The starting design was a 63-residue minibinder that laid two helices against a PPC domain-containing protein from Clostridia.

Target sequence: MLKEYEVKNVYMGRLPYGADLIEELTEIVKEKKIKAGKVTVIGAVKQGVISFYDQEEQEYYDEIFDEKLEIANCTGNISLKDAKPMIHAHISFGNEKGEMFGGHLSSGTIIFAGEYIIEEFAGEPFKRGLDKVTGLTLWE

Starting binder sequence: QPPLTPKQQRRAERAIQRHADKLAEKNKGGATEGEREASREDLERVTKTAIQRARNAEEFTQQ

Modelled complex:
């Protein structure tokens, strides 16, 4: 079932140099008490980390890019898990050769320069629970 | 810091091995002494990152 929202506050800002991207965004969301919304980020990183879900093993694995990269796109949503705000985001990186790669955004992506937009939604947030078929934490 | 749990260790090892495989493919057909040293240093940095990432995985839920 879909949920209808109105946009409440919109926040724009700059991420600190050296911050962990997902950790810093999560702290902002918690501080502003955002329970539903959208996140976008552009910028550059000193190091990139993505995760990919192995659907057969039902486990995540990580890919680490120990290199400077552009953030071509980072988009995610905000909802609740266990009554706490949670950001689910994907990120696309570009290197100096113009090669693109991406996946789930998780910890380990370190900001060189980052700019974010967070759109807060007014209304009942989605709540995530374990889906036994996929092994993923999905909206209930 | 406490030692990694078996699950954390497995996750870190998988990330390290994937990176080592990429470096081996990059150096396929031969590598200079400088390139081999750079690859060893690169793998060392990635190893530290992979261990820290594995420790943090339980703090941030993934879908």
């Amino acid at each position: 079932m879909l949920k209808e929202y109105e946009v409440k506050n919109v926040y724009m800002g700059r991420l600190p140099y050296g911050a962990d991207l997902i950790e810093e965004l999560t702290e902002i969301v918690k501080e502003k008490k955002i329970k539903a919304g959208k996140v976008t980020v552009i910028g550059a990183v000193k190091q990139g980390v993505i995760s990919f879900y192995d659907q057969e093993e039902q486990e995540y694995y990580d890919e680490i890019f120990d290199e400077k990269l552009e953030i071509a796109n980072c988009t995610g949503n905000i909802s609740l898990k266990d009554a706490k705000p949670m950001i689910h985001a994907h990120i696309s990186f570009g290197n100096e050769k113009g090669e693109m790669f991406g996946g789930h955004l998780s910890s380990g992506t370190i900001i060189f320069a980052g700019e974010y937009i967070i759109e807060e939604f007014a209304g009942e947030p989605f709540k995530r629970g374990l889906d036994k078929v996929t092994g993923l934490t999905l909206w209930e | 810091q406490p030692p990694l749990t078996p699950k954390q260790q497995r996750r870190a090892e998988r990330a390290i091995q994937r990176h080592a495989d990429k470096l081996a493919e990059k150096n396929k057909g031969g590598a200079t002494e400088g390139e081999r040293e750079a690859s060893r240093e690169d793998l060392e940095r990635v190893t530290k990152t992979a261990i820290q990432r594995a420790r943090n995985a339980e703090e941030f839920t993934q879908q």

The first helix presented basic side chains to an acidic stretch of the target running from Asp54 to Glu63. The second crossed target Ile64 and Ser107 and brought binder Phe60 against a target helix, while the tail reached target His88. All structures and outcomes described here were predicted by computation, and none was measured.

## Mutant 1: positions 14 and 15

The first mutant had threonine in place of Arg14 and tyrosine in place of Ala15. The arginine had paired with target Asp54 and Glu57 and leaned on Tyr61; the alanine had rested on target Asp62. The modelled interface deteriorated, and the starting design remained the current lead. The mutant could not be placed reliably, so lost charge pairing and crowding by tyrosine were only possibilities.

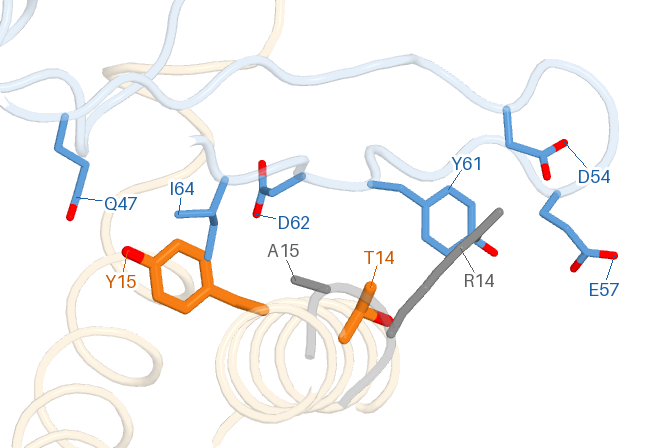
Tyrosine in place of Ala15 and threonine in place of Arg14, with old side chains gray, new ones orange, and target residues including Asp54, Glu57 and Asp62 blue. Here and below, any dashes link polar atoms that lie close in one sampled model; the description keeps to bonds found in a majority of the models.

## Mutant 2: position 62

Valine was tried in place of Gln62, which had grazed target Met86 and Thr137. Predicted affinity held level, and glutamine stayed. Valine settled against Met86, apparently to little benefit.

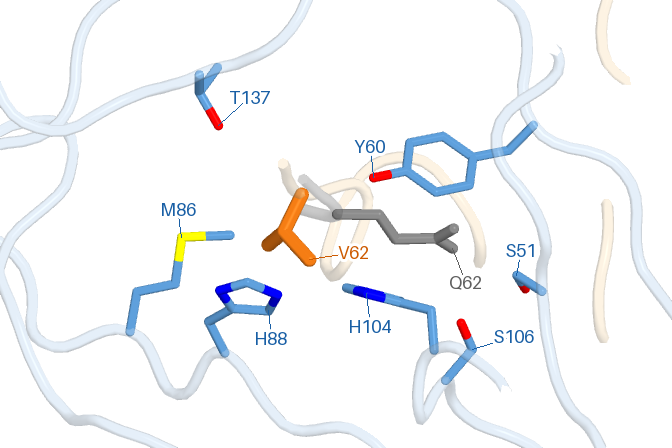
Valine in place of Gln62, near target Met86 and Thr137.

## Mutant 3: positions 45 and 61

Histidine stood in place of Arg45, a salt-bridge partner of target Asp66, and asparagine in place of Thr61, which had touched target Met86. The modelled interface was about as good as before, and neither was kept. Histidine met Asp66 without the bridge, while asparagine hydrogen-bonded to target Ser51 and His104. Losses and gains may have cancelled.

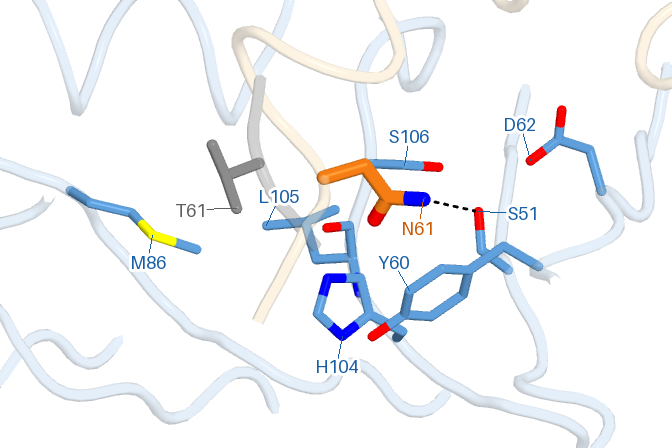
Asparagine in place of Thr61, with target Ser51, Met86 and His104.

## Mutant 4: positions 18 and 60

This mutant combined valine in place of Arg18 with methionine in place of Phe60. The arginine had engaged target Tyr61 and Glu63, and the phenylalanine target Ile22, Glu23 and Thr26. Predicted affinity scarcely moved, so the lead stood. Valine touched Glu63, methionine found no lasting partner, and binder Arg14 lost its salt bridges. The contacts did not explain why these losses were tolerated.

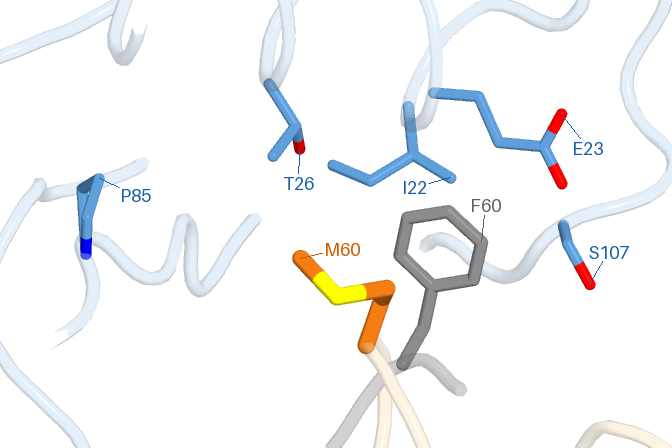
Methionine in place of Phe60, beside target Ile22, Glu23 and Thr26.

## Mutant 5: position 53

Next came threonine in place of Arg53, which had lain against target Val49, paired with target Asp62 and hydrogen-bonded to Ser106 and Ser107. Predicted affinity increased greatly, and this mutant became the current lead.

Threonine kept only a hydrogen bond to the Ser107 backbone, but binder Asn56, Glu59 and Phe60 gained polar contacts with target Glu23, Lys30 and His104, respectively. The shorter side chain probably let the end of the helix seat better. A residue rich in contacts can still hold its neighbours back.

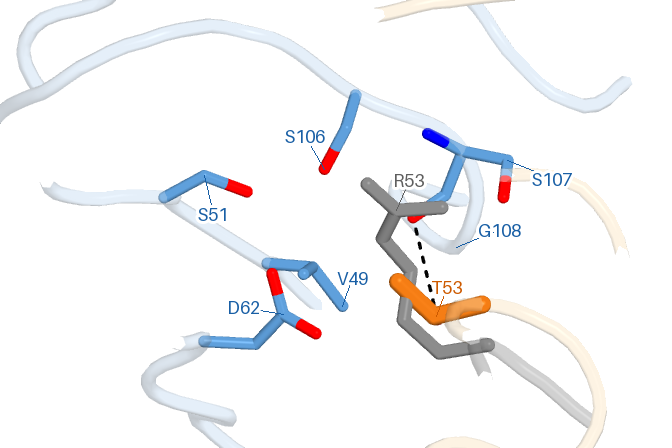
Threonine in place of Arg53, among target Val49, Asp62, Ser106 and Ser107.

## Mutant 6: position 62

Aspartate was put in place of Gln62, which in the current lead contacted target Tyr60, His88, Leu136 and Thr137. The modelled interface improved, and the substitution was carried forward. Aspartate stayed against Tyr60 and made a backbone hydrogen bond to target Lys81, while binder Thr61 gained bonds to target His104 and Ser106 and binder Phe60 lost some contacts. The rearranged tail, perhaps helped by negative charge near the lysine, seemed the likely cause.

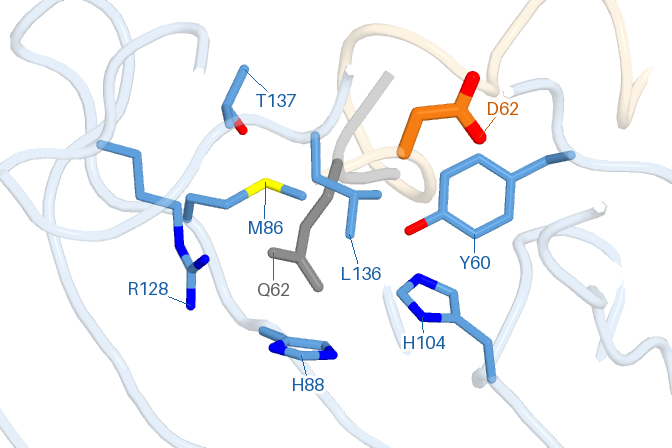
Aspartate in place of Gln62, with target Tyr60, His88 and Thr137.

## Mutant 7: position 59

This mutant carried proline in place of binder Glu59, which had formed a salt bridge with target Lys30. Predicted affinity decreased sharply, and glutamate was retained. Proline made no consistent contact, and the binder shifted on the target. Lacking both a charge and an amide hydrogen, proline probably disturbed the helix as well as removing the bridge.

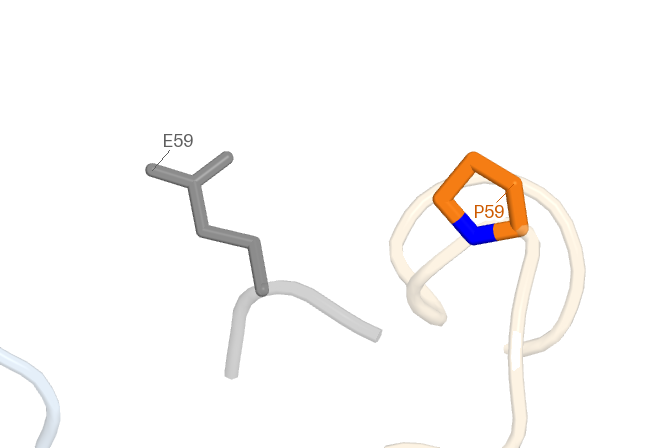
Proline in place of Glu59, with the old binder laid onto the new pose.

## Mutant 8: position 50

Serine was tested in place of Ala50, which had only brushed target Ile64. The modelled interface deteriorated, so alanine stayed. Serine touched Ile64 just as lightly, and contacts gained elsewhere left the decline unexplained. Its weaker preference for helices may have mattered.

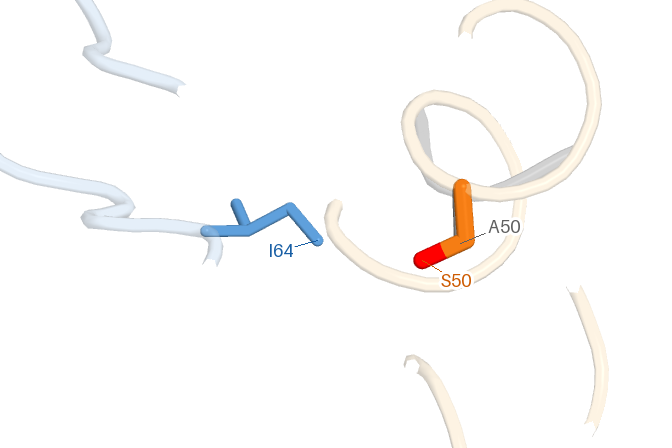
Serine in place of Ala50, next to target Ile64.

## Mutant 9: position 18

Tyrosine went in place of Arg18, which had rested on target Tyr61 and paired with Glu63. No real change in predicted affinity followed, and the lead was kept. The ring lay against Glu63 without a salt bridge, suggesting, as valine had, that this charge pair was dispensable.

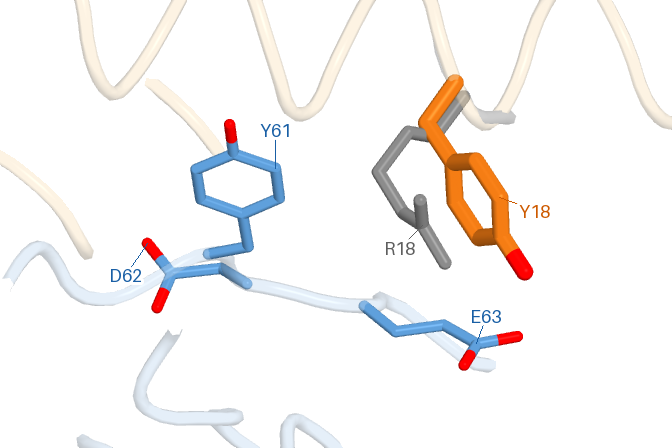
Tyrosine in place of Arg18, alongside target Tyr61, Asp62 and Glu63.

## Mutant 10: position 61

Asparagine in place of Thr61 was now tried alone, with the threonine hydrogen-bonded to target His104, Ser106 and Ser107. Predicted affinity decreased, and the mutant was set aside. Asparagine bonded to His104 and Ser107 but not to Ser106. Threonine had lacked that bond in the starting design, which might explain why mutant 3 tolerated the same exchange.

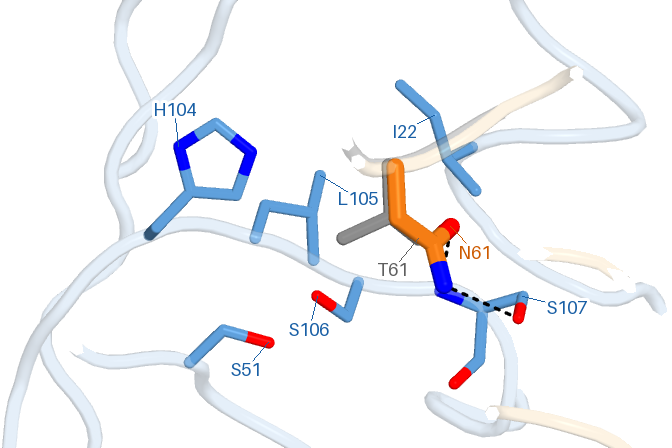
Asparagine in place of Thr61, near target His104, Ser106 and Ser107.

## Mutant 11: position 46

Arginine was introduced in place of Val46, which had nestled against target Ile64 and Asp66. The modelled interface deteriorated severely, and valine remained. Arginine stretched along target Ile64, Phe65 and Asp66, but binder Thr49 lost its packing against target Gln47 and binder Arg14 changed partners. A long, charged side chain probably fitted poorly in this close-packed spot.

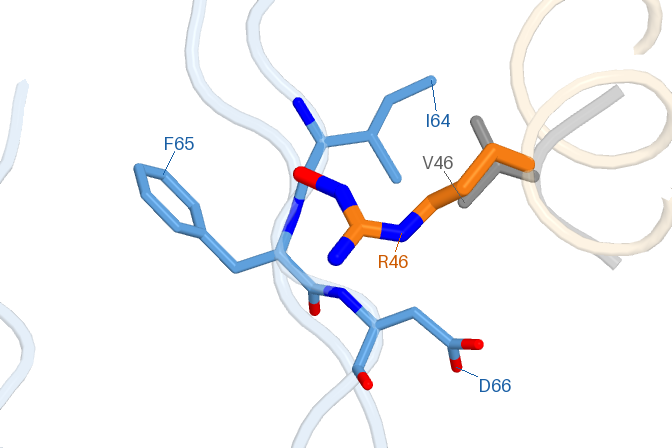
Arginine in place of Val46, with target Ile64, Phe65 and Asp66.

## Mutant 12: positions 14 and 42

Tryptophan in place of Arg14 was combined with serine in place of Asp42. The arginine had contacted target Asp54, Glu57 and Tyr61, and the aspartate had sat close to target Asp66. Predicted affinity increased, and both substitutions joined the current lead.

Tryptophan covered target Tyr61 and Asp62, and serine hydrogen-bonded to Asp66. Broad aromatic packing, relief of repulsion between like charges, or both could have been responsible, since neither substitution was tested alone.

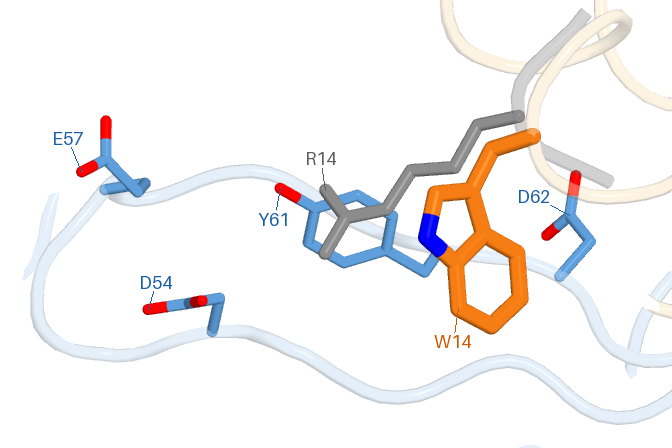
Tryptophan in place of Arg14, among target Asp54, Glu57, Tyr61 and Asp62.

## Mutant 13: positions 53 and 62

The binder received alanine in place of Thr53 and glutamine in place of Asp62. The threonine had bonded to the backbone of target Ser107, and the aspartate had contacted target Tyr60 and Lys81. The modelled interface deteriorated, and neither was adopted. Alanine hardly reached the target, glutamine returned to target His88 and Thr137, and binder Thr61 lost its bonds to target His104 and Ser106. This resembled mutant 6 in reverse, although alanine may also have contributed.

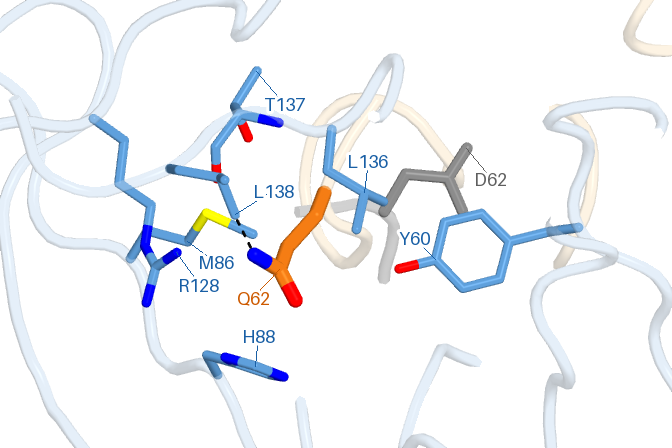
Glutamine in place of binder Asp62, near target Tyr60, His88 and Thr137.

## Mutant 14: position 60

Tyrosine was examined in place of Phe60, which had lain against target Glu23 and Thr26. Predicted affinity was essentially unchanged, and phenylalanine stayed. The new ring touched the same residues, so its hydroxyl apparently added little.

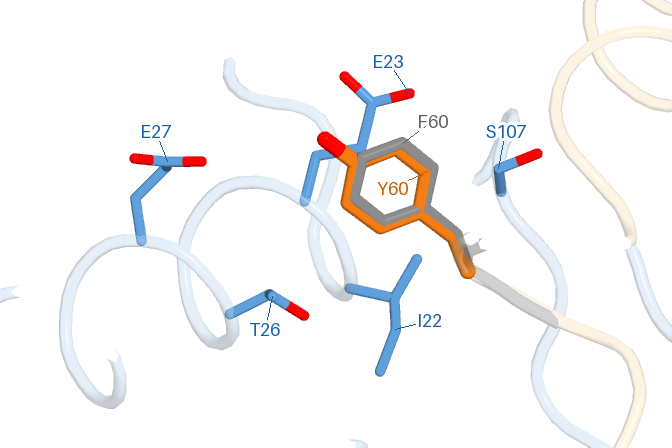
Tyrosine in place of Phe60, beside target Glu23 and Thr26.

## Mutant 15: position 18

Lysine stood in place of Arg18, which had packed against target Glu63 and paired with its charge. The modelled interface held steady, leaving the lead as it was. Lysine reproduced those contacts, as might be expected of another long, basic side chain.

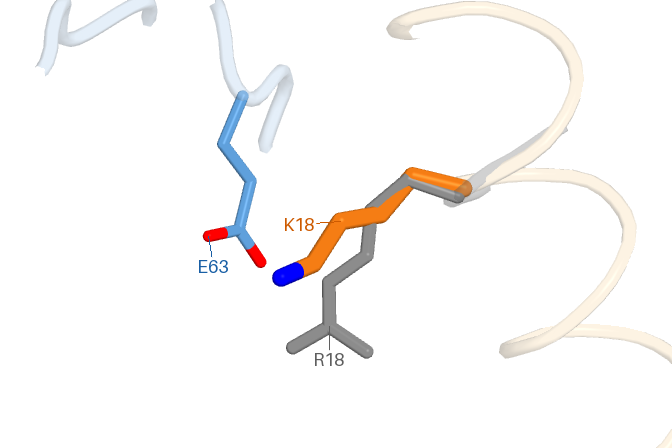
Lysine in place of Arg18, next to target Glu63.

## Mutant 16: positions 11 and 45

Lysine in place of Arg11 accompanied tyrosine in place of Arg45. Arg11 had leaned on target Tyr60 and paired with target Asp62, while Arg45 had paired with target Asp66. Predicted affinity decreased, and both arginines were kept. Lysine preserved its salt bridge but packed less, and tyrosine touched target Gln47 and Asp66 without a charge pair. Either loss, or the loosened contacts of binder Thr61, could have been the cause.

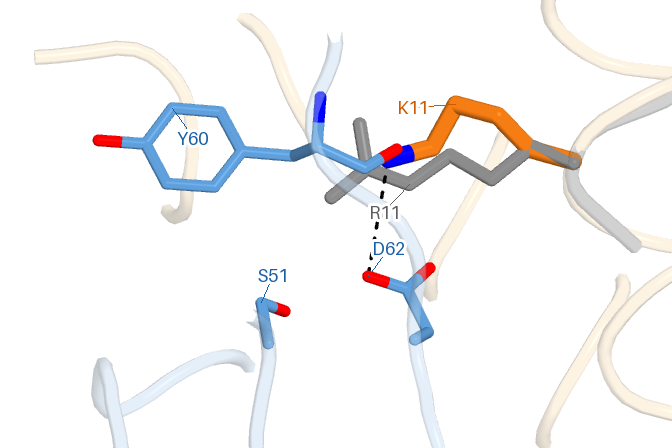
Lysine in place of Arg11, with target Ser51, Tyr60 and Asp62.

## The best design and what the target wants

Mutant 12 ranked highest, with predicted affinity far above that of the starting design and a confidently modelled interface. It carried tryptophan in place of Arg14, serine in place of Asp42, threonine in place of Arg53 and aspartate in place of Gln62.

Final binder sequence: QPPLTPKQQRRAEWAIQRHADKLAEKNKGGATEGEREASRESLERVTKTAIQTARNAEEFTDQ

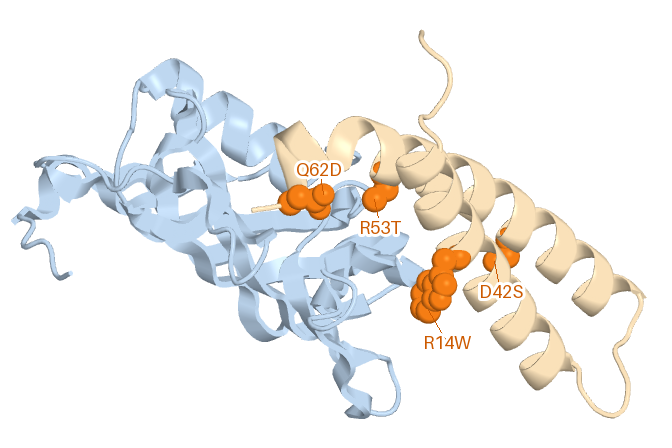
The whole final complex, with the target pale blue, the binder pale orange, and side chains that differ from the start as orange spheres.

On the first helix, the predictions favored basic residues facing the target's acidic strand, including Arg11 against target Asp62. Position 18 was permissive, accepting basic, aromatic and aliphatic side chains. Tryptophan at 14, over target Tyr61, was favored in combination with a small, neutral hydrogen-bonding residue at 42, opposite target Asp66.

Along the middle of the second helix, they favored compact side chains: valine at 46 and alanine at 50 by target Ile64, and threonine at 53 by target Ser107. Toward the tail, they favored glutamate at 59 for target Lys30, threonine at 61 for target Ser106, and aspartate at 62 near target Tyr60 and Lys81. Either phenylalanine or tyrosine served at 60.

The predictions weighed most heavily against arginine at 46 or 53 and proline at 59, and also against serine at 50 and, once threonine had engaged target Ser106, asparagine at 61. Overall, they appeared to favor side chains that let the whole helix settle, even when those side chains made fewer contacts themselves.